Designing a minibinder against the peroxide stress protein YaaA

A phenylalanine, the largest hydrophobic side chain in the site, sat among histidines and charged residues on this face of YaaA from Microbacteriaceae. All structures and outcomes described here came from computational prediction, and none was measured in an experiment.

Target sequence: MLLLLPPSETKRDGGNAASGPSLVDAPADGTALSWPQLDGVRAGVVDDLVALSADPAAAAAALKISARLAESELERNRSIRSAPRLAAVDRYTGVLFDALDAGSLGRDARAWLEGHVAVQSACFGLVGVGEGIPAYRLSAGSRLPGATLRQRWAAACRTILADHDGLVVDLRSKGYAALGPLPASAVVPDVVTREPNGTTRALGHFNKHGKGAFVRALAERLATSGDEPTTAAGLVAAAAAAGFELEVDGAVSRLVLPAP

Starting binder, 88 residues: GEDEGLTEAELLVKAIADIGRRLPWHRAEFEEDLRKLAEEARRNPGNIDKHIRKLEEMVREYRRVVELMVEFQLRNFREKLRRARARR

This is the structural model for those sequences.
Amino acid sequence: MLLLLPPSETKRDGGNAASGPSLVDAPADGTALSWPQLDGVRAGVVDDLVALSADPAAAAAALKISARLAESELERNRSIRSAPRLAAVDRYTGVLFDALDAGSLGRDARAWLEGHVAVQSACFGLVGVGEGIPAYRLSAGSRLPGATLRQRWAAACRTILADHDGLVVDLRSKGYAALGPLPASAVVPDVVTREPNGTTRALGHFNKHGKGAFVRALAERLATSGDEPTTAAGLVAAAAAAGFELEVDGAVSRLVLPAP
Amino acid sequence: GEDEGLTEAELLVKAIADIGRRLPWHRAEFEEDLRKLAEEARRNPGNIDKHIRKLEEMVREYRRVVELMVEFQLRNFREKLRRARARR
């Protein structure tokens, strides 16, 4: 089973030696990231992001960042090859990753997470959550010169996801999902909240919190049980055992968050 | 673990610091969503009632998510406190 997460706009600073050497110090044949067939696209995106970030006015417009953020974010981008790396799940911040709270997971749940969860990065493509990345600023909606991020990522990521041996569960936002199109067999739950009146609706930030909490609960439950869901029905059962209501009805699926 | 040997007060101070580190990240995510809504409103100025409803929804979500983050940090603190007291 492979779960797909979106990245965050904000990132933690720093890194550690356990996450690998800087991209400058890495072996010539790659980043040591999963899916080394993506390394050519990764290199091209990094090259274009570094070049863009040398022109502050063009970069601020293309990256859609405020003037307040521009100086620090562009320096991150310009330094991307020499910057320290940190595991993706510890690099990303914000609502989803706070609810996931990977730093507080026990060893077995952390190992499960690293074996079953990947992030769709605009900069690096598909990255296992335990794999080291530098800090950067680039989103699915950003416009690099030349080919779009969708044009750069979609075909290679689609092949990887279609070739995955097992269930694929997509928790990415629409913009990031477009960078890695899914096989028809993938579970793509709409994340909804049950209101006090019994109706359900989608909520933006609360949906992100729910995604993080769901992935955490699965990691803790499945690391203990050793179960490996291979079907939608198996996933529904695993979600229920972890305290989450997942509904799958043909091509439609919903992750129902408990009322606040 | 890493909290072993901390006093009860040190555990609380650490929990407060954890909350404090997370608040700027939640605010930054909310500010980014506000920027996107402002951009959408400029592109589609005739849809004012829809934009107002989206803004109201975003404010309610932000409040609830911050509450949940604090509740999570408090539950983690209470668990650490329980373990520390059981070791006495």
């Amino acid at each position: 089973m492979l779960l797909l997460l979106p990245p965050s706009e904000t990132k933690r600073d720093g890194g550690n030696a356990a996450s690998g050497p800087s991209l400058v110090d890495a072996p010539a044949d790659g980043t040591a990231l999963s899916w080394p067939q993506l390394d050519g696209v990764r290199a091209g995106v990094v090259d274009d992001l570094v070049a863009l970030s040398a022109d502050p006015a063009a970069a601020a417009a293309a990256l859609k960042i405020s003037a307040r953020l521009a100086e620090s974010e562009l320096e991150r981008n310009r330094s991307i090859r020499s910057a320290p790396r940190l595991a993706a799940v510890d690099r990303y911040t914000g609502v989803l990753f706070d609810a996931l709270d990977a730093g507080s997971l026990g060893r077995d749940a952390r190992a499960w997470l690293e074996g079953h969860v990947a992030v769709q990065s605009a900069c690096f493509g598909l990255v296992g959550v335990g794999e080291g990345i530098p800090a950067y600023r680039l989103s699915a909606g950003s416009r690099l010169p030349g080919a779009t991020l969708r044009q750069r990522w979609a075909a290679a990521c689609r092949t990887i996801l279609a070739d995955h041996d097992g269930l694929v569960v997509d928790l990415r936002s629409k913009g990031y999902a477009a960078l890695g199109p899914l096989p028809a067999s993938a579970v793509v739950p709409d994340v909804v909240t049950r209101e006090p009146n019994g109706t359900t609706r989608a909520l933006g930030h609360f949906n992100k919190h729910g995604k993080g909490a769901f992935v955490r609960a699965l990691a803790e439950r499945l690391a203990t049980s050793g179960d490996e869901p291979t079907t939608a029905a198996g996933l529904v059962a695993a979600a229920a055992a972890a305290g989450f209501e997942l509904e799958v009805d043909g091509a439609v699926s919903r992750l129902v968050l408990p009322a606040p | 673990g890493e909290d072993e040997g901390l006093t009860e007060a040190e555990l609380l101070v650490k929990a407060i610091a954890d909350i404090g580190r997370r608040l700027p990240w939640h605010r930054a995510e909310f500010e980014e969503d506000l920027r996107k809504l402002a951009e959408e409103a400029r592109r589609n100025p005739g849809n004012i009632d829809k934009h107002i409803r989206k803004l109201e929804e975003m404010v309610r979500e932000y409040r609830r998510v911050v509450e949940l983050m604090v509740e999570f940090q408090l539950r983690n603190f209470r668990e650490k406190l329980r373990r520390a007291r059981a070791r006495r």

The binder presented two helices. The first lay against target Thr93, Gly94, Val95 and Asp98, while the second ran past target Arg201, His205, Phe206 and His209 toward Asp101. Each variant was made from the running best, initially the starting design, and compared with it. Substitutions always refer to binder residues.

1. Val65 to Leu had a negative predicted effect. On the second helix, the valine had nestled against target Val95, His205 and Phe206. Leucine reaches farther and may have crowded this spot, but the variant yielded no reliable pose in which to check.

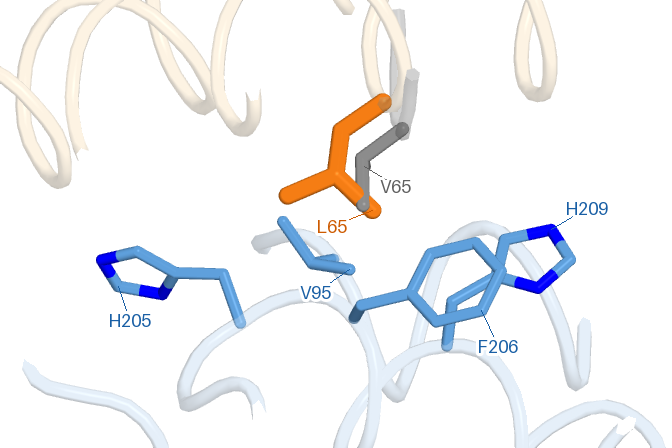
Val65 to Leu near target Val95, His205 and Phe206, with the old side chain gray, the new one orange and target residues blue. Throughout, dashed lines are the polar contacts of just the one model drawn; the description keeps to bonds found in a majority of the models.

2. Glu29 to Asp with Leu68 to Gln scored below the running best. Glu29, on the first helix, had touched target Gly94 and hydrogen-bonded to the Val95 backbone, while Leu68, on the second, had rested on Phe206 and His209. A shorter acid or a polar replacement for leucine could each have been costly, but no dependable pose emerged.

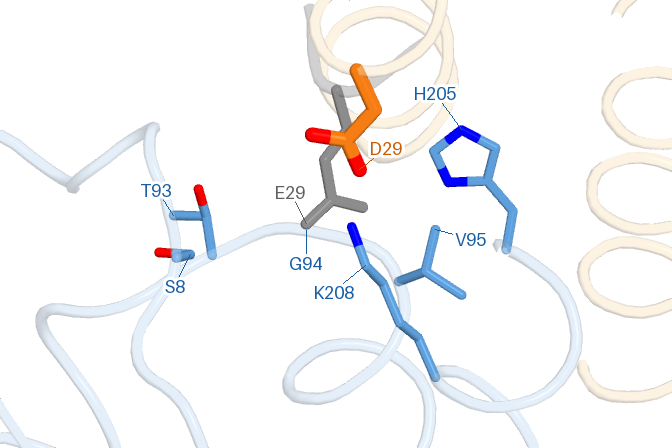
Glu29 to Asp beside target Gly94 and Val95.

3. Phe30 to Ala with Val65 to Ala was expected to give a weaker binder. Phe30 had only grazed target His205, whereas Val65 lay within the interface. Both substitutions removed hydrophobic bulk, and with the binder's placement now uncertain, their effects could not be separated.

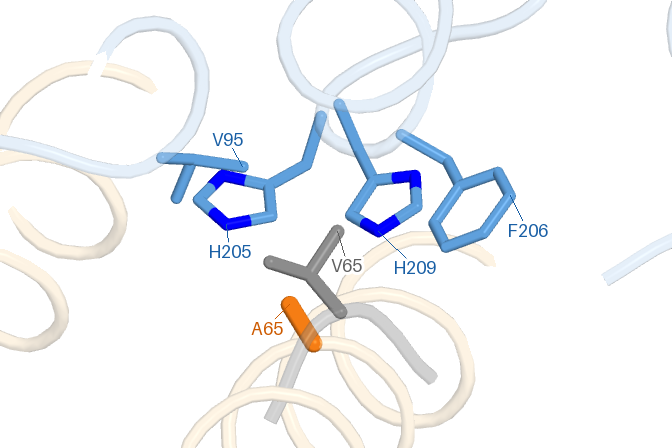
Val65 to Ala near target Val95, His205 and Phe206.

4. For Glu29 to Trp with Leu68 to Phe, the predicted effect was negative. Tryptophan cannot accept the hydrogen bond that glutamate took from the target's Val95 backbone, and either new ring might have been too large. No convincing pose was found.

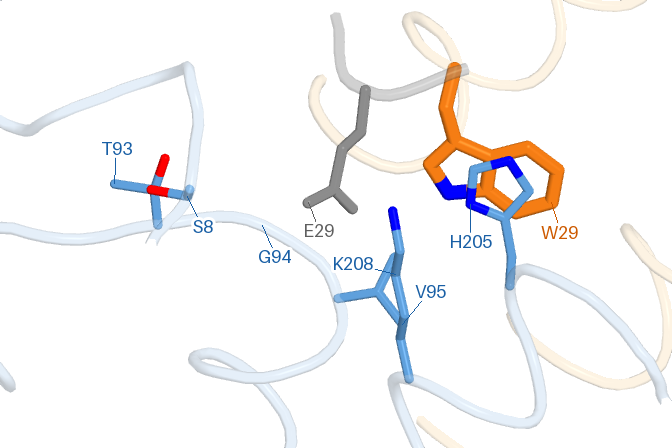
Glu29 to Trp beside target Gly94 and Val95.

5. Glu29 to Gln with Phe30 to Ser also scored below the running best. Glutamine kept the glutamate's length but not its charge, and serine removed the ring near target His205. The pose was again unresolved. Every replacement of Glu29 had fared poorly, though always alongside another substitution.

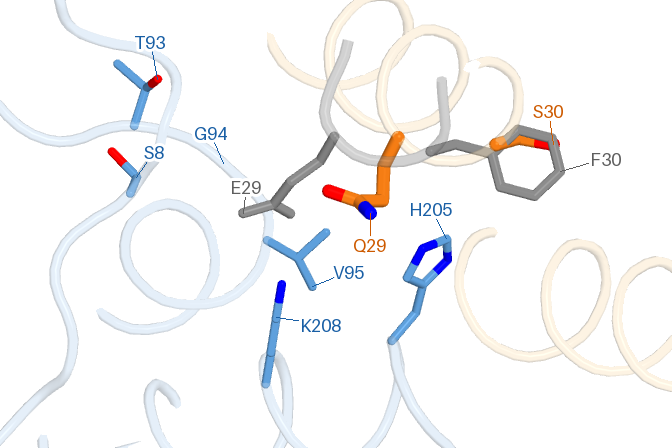
Glu29 to Gln and Phe30 to Ser near target Val95 and His205.

6. Trp25 to Leu was expected to make a much stronger binder. The first-helix tryptophan had lain against target Arg12 and Thr93, whereas leucine kept only Thr93. Binder Asp33 also stopped packing against target His205. These losses did not explain the gain, but the variant became the running best.

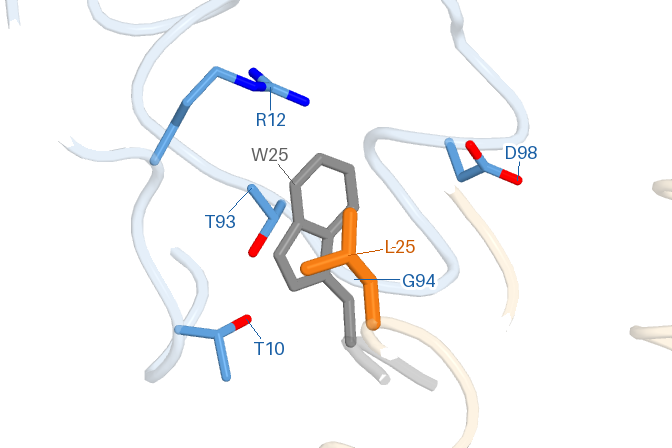
Trp25 to Leu near target Arg12 and Thr93.

7. Arg22 to Thr with Lys36 to Asp had a negative predicted effect. Arg22 had formed salt bridges from the first helix to target Asp98 and Asp101. Threonine made no lasting contact, nor did either residue at position 36. The binder shifted, and its His26 lost a hydrogen bond to Asp98, suggesting that the arginine had helped anchor this helix.

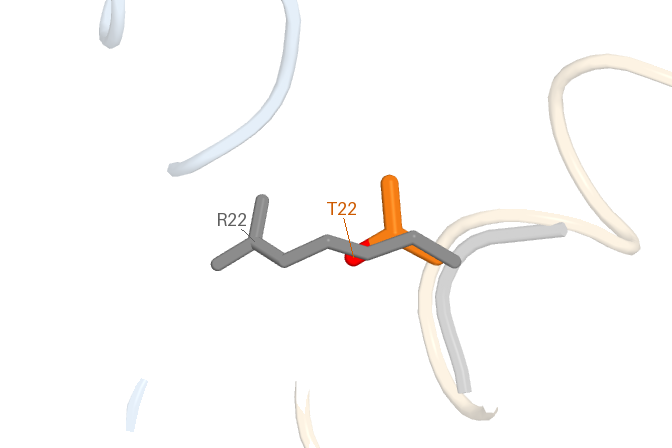
Arg22 to Thr, with the old binder laid onto the new pose and no target residue near enough to draw.

8. Ala28 to Glu with Phe72 to Arg scored above the running best and replaced it. Where alanine had made no steady contact, Glu28 reached from the first helix to target Thr10 and formed a salt bridge with Arg137. On the second helix, Arg72 lay against target Asp101 and Arg216 as phenylalanine had, although it brought like charges together at Arg216. The new salt bridge was a plausible source of the gain, but neither substitution was tested alone.

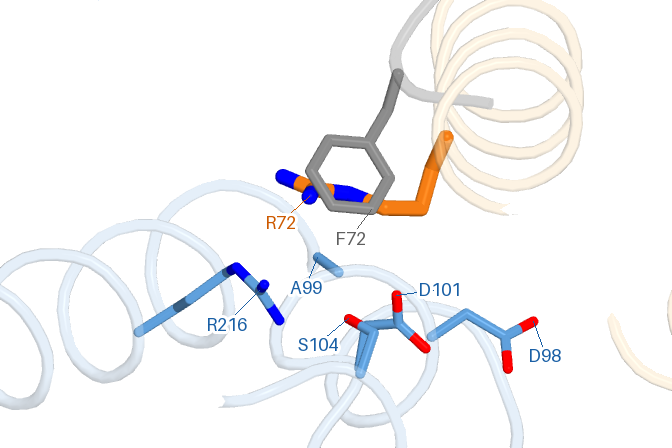
Phe72 to Arg beside target Asp101 and Arg216.

9. Leu25 to Glu with Leu68 to Thr scored about level with the running best and was not kept. Glu25 preserved the leucine's contacts with target Thr10 and Thr93. Thr68 held on to His209 but lost Phe206, against which binder Arg64 now packed. Neither position appeared strictly to require a hydrophobic side chain.

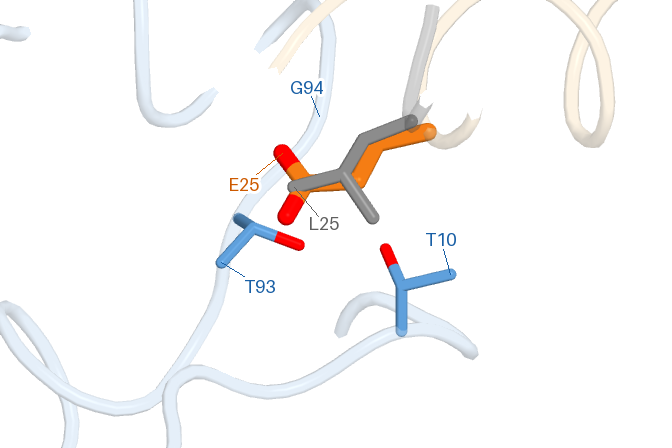
Leu25 to Glu beside target Thr10 and Thr93.

10. Glu28 to Leu with Leu68 to Ile was expected to produce a weaker binder. Leu28 gave up the salt bridge to target Arg137 and scarcely reached Thr10, while Ile68 still met Phe206 and His209. Binder Glu32 picked up a salt bridge to Arg137, so a missing charge pair was at most a partial explanation.

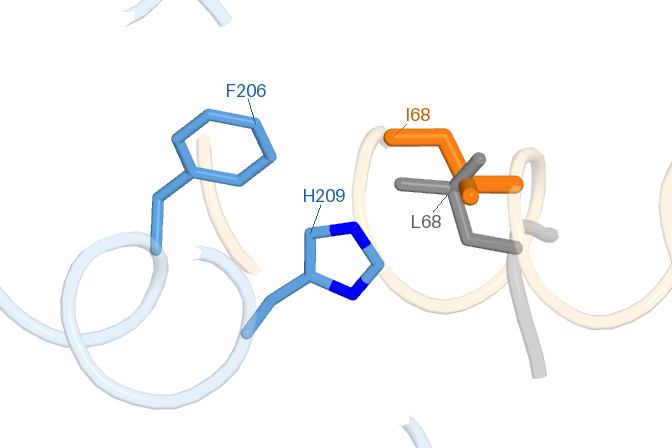
Leu68 to Ile against target Phe206 and His209.

11. The predicted effect of Glu28 to Gln with Glu61 to Tyr was negative. Gln28 touched target Thr10 and Leu69 but could not form a salt bridge with Arg137. Glu61, on the second helix, had hydrogen-bonded to the backbone of target Gly204 and His205, whereas tyrosine only leaned on Phe206. Either loss could have mattered.

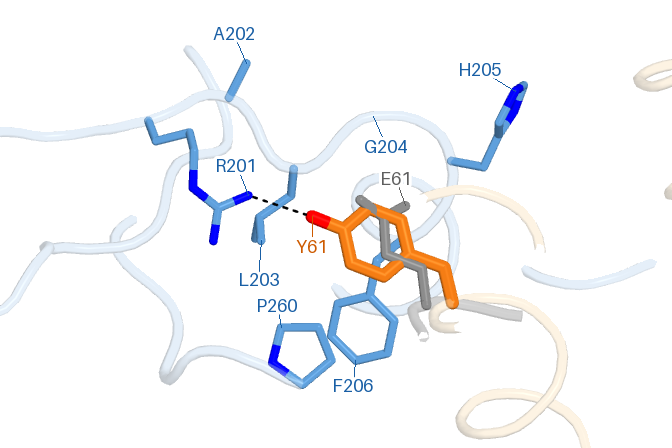
Glu61 to Tyr near target Gly204, His205 and Phe206.

12. Leu25 to Trp with His26 to Gln had a positive predicted effect, and both were carried forward. The restored tryptophan added target Arg12 to the contacts with Thr10 and Thr93. Gln26 kept the histidine's packing on Val95 and hydrogen bond to Asp98, though it lost Gly94. Since removing Trp25 had helped earlier, its value probably depended on its neighbors, now including Gln26 and Glu28.

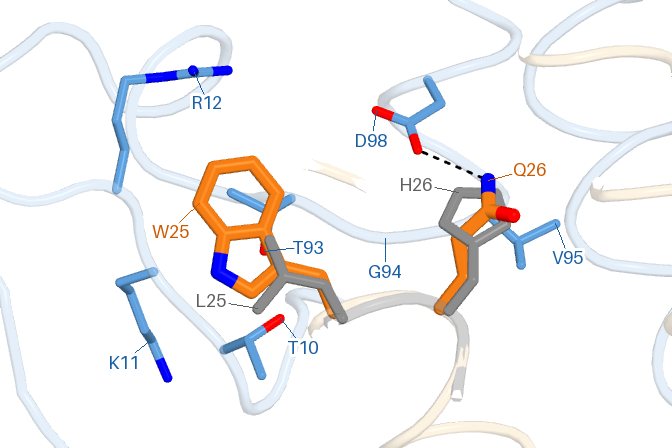
Leu25 to Trp and His26 to Gln near target Arg12, Thr93, Val95 and Asp98.

13. Leu68 to Ile, this time alone, scored far below the running best. Isoleucine still touched target Phe206 and His209, but binder Glu61 lost its hydrogen bond to the Phe206 backbone, Tyr62 left target His205, and Met69 left Asp98. Its shape may have disturbed the seating of the second helix. Branching near the backbone was not a sufficient explanation, since threonine had been tolerated in variant 9.

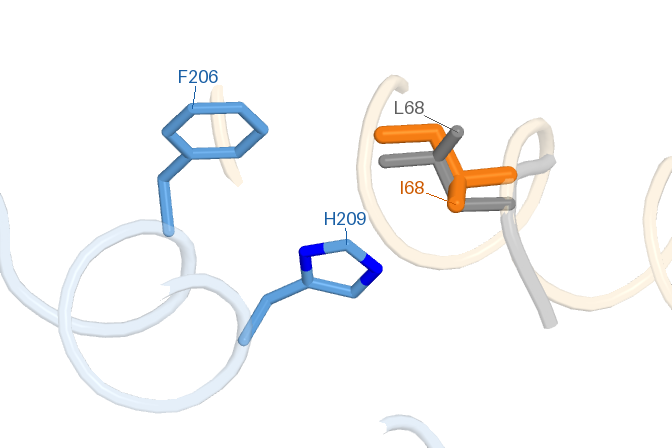
Leu68 to Ile beside target Phe206 and His209.

14. Glu57 to Leu with Tyr62 to Pro was expected to give a far weaker binder. Glu57 had paired with target Arg201, and Tyr62 had rested on His205. Leucine removed the charge, and proline, which lacks a backbone amide hydrogen, may have disrupted the second helix. No trustworthy pose remained to distinguish these causes.

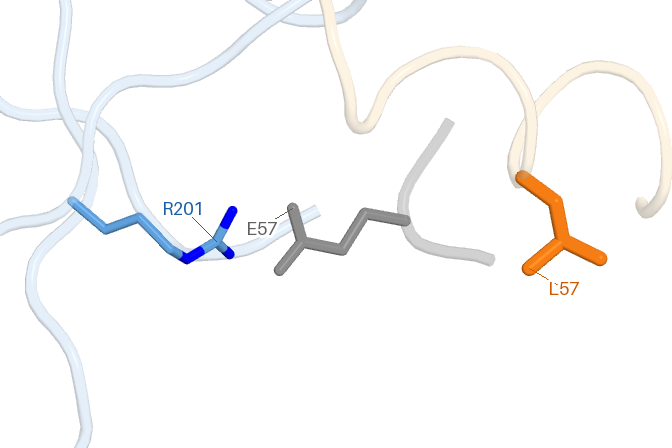
Glu57 to Leu near target Arg201, with the variant laid onto the earlier design's pose.

15. Gln26 to Leu with Glu61 to Met had an essentially neutral predicted effect, leaving the running best in place. Leu26 gave up the hydrogen bond to target Asp98 and packed against Gly94 and Val95. Met61 traded hydrogen bonds to the target backbone for packing against Leu203, Phe206 and Pro260. Hydrophobic contact may have offset the lost polar interactions.

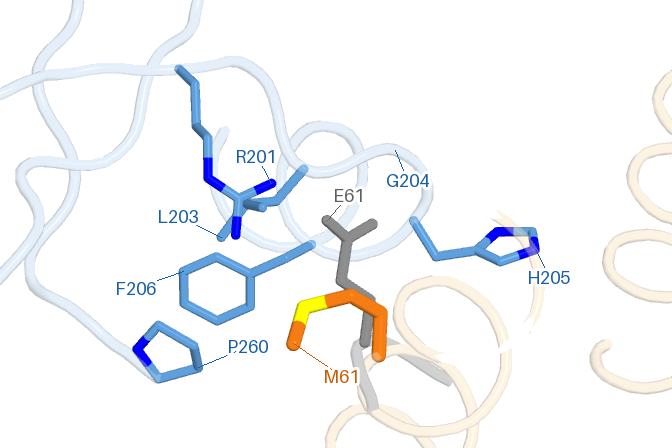
Glu61 to Met near target Leu203, Phe206 and Pro260.

16. Val65 to Asn with Leu68 to Met scored about the same as the running best and was set aside. Asn65 kept target Val95 and Phe206 and hydrogen-bonded to the His205 backbone, while Met68 retained only His209. Position 65 could apparently hold a compact polar residue with a bonding partner in reach.

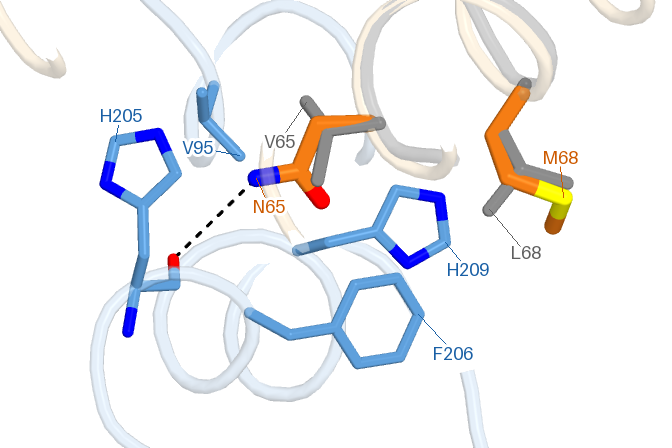
Val65 to Asn and Leu68 to Met near target Val95, His205, Phe206 and His209.

17. Val65 to Ala with Gln73 to Arg scored above the running best and took its place. Ala65 touched only target Val95, giving up His205 and Phe206, while binder Arg64 gained contact with Phe206. On the same helix, Arg73 formed a salt bridge with target Asp101, which glutamine had merely brushed. That pairing plausibly helped, though it was not isolated. Alanine's acceptance here suggested that losing Phe30 had contributed to the result of variant 3.

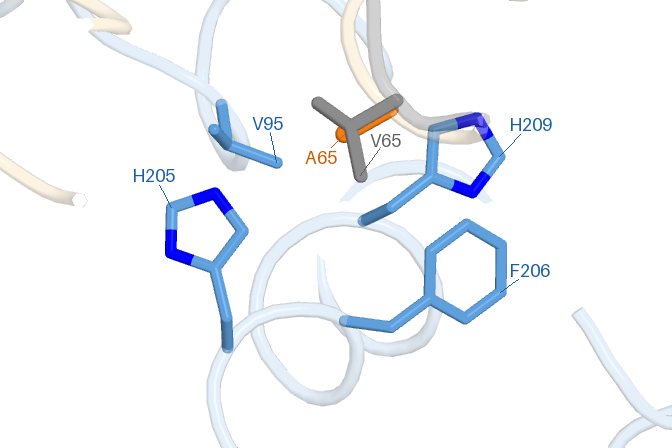
Val65 to Ala near target Val95, His205 and Phe206.

Variant 17 was the best design overall, with a confidently predicted interface, and it scored far above the start. It carried Gln26, Glu28, Ala65, Arg72 and Arg73, with position 25 back at tryptophan.

Final binder: GEDEGLTEAELLVKAIADIGRRLPWQREEFEEDLRKLAEEARRNPGNIDKHIRKLEEMVREYRRAVELMVERRLRNFREKLRRARARR

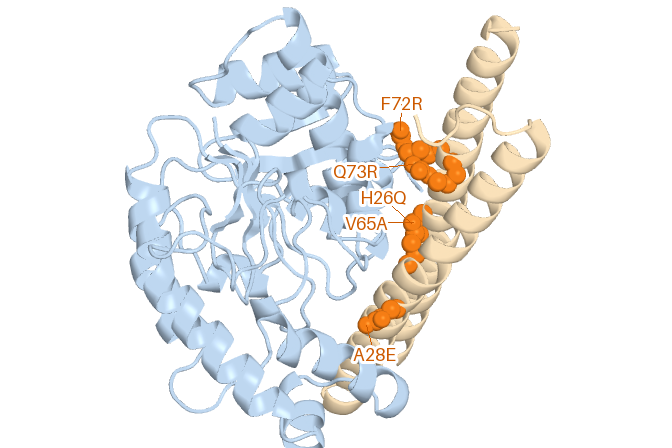
The final complex, with the target pale blue, the binder pale orange and side chains that differ from the start as orange spheres.

The predictions favored charges matched to the target: arginine at binder position 22 for Asp98, arginines at 72 and 73 for Asp101, and glutamates at 28 and 57 for Arg137 and Arg201. They also favored binder Glu29 and Glu61 facing the target backbone at Val95 and at Gly204 to Phe206, although methionine could stand in at 61. Most of this evidence came from paired substitutions.

For packing, the predictions favored a small or compact residue at binder position 65, facing target Val95, and leucine at 68, against Phe206 and His209. Leucine or tryptophan suited position 25 depending on context, and glutamine at 26 supplied a hydrogen bond to target Asp98. The clearest things to avoid were leucine at 65 and isoleucine at 68, each unfavorable alone. Paired substitutions also argued against proline at 62, tyrosine at 61, shrinking Phe30, and replacing Arg22, Glu28 or Glu29.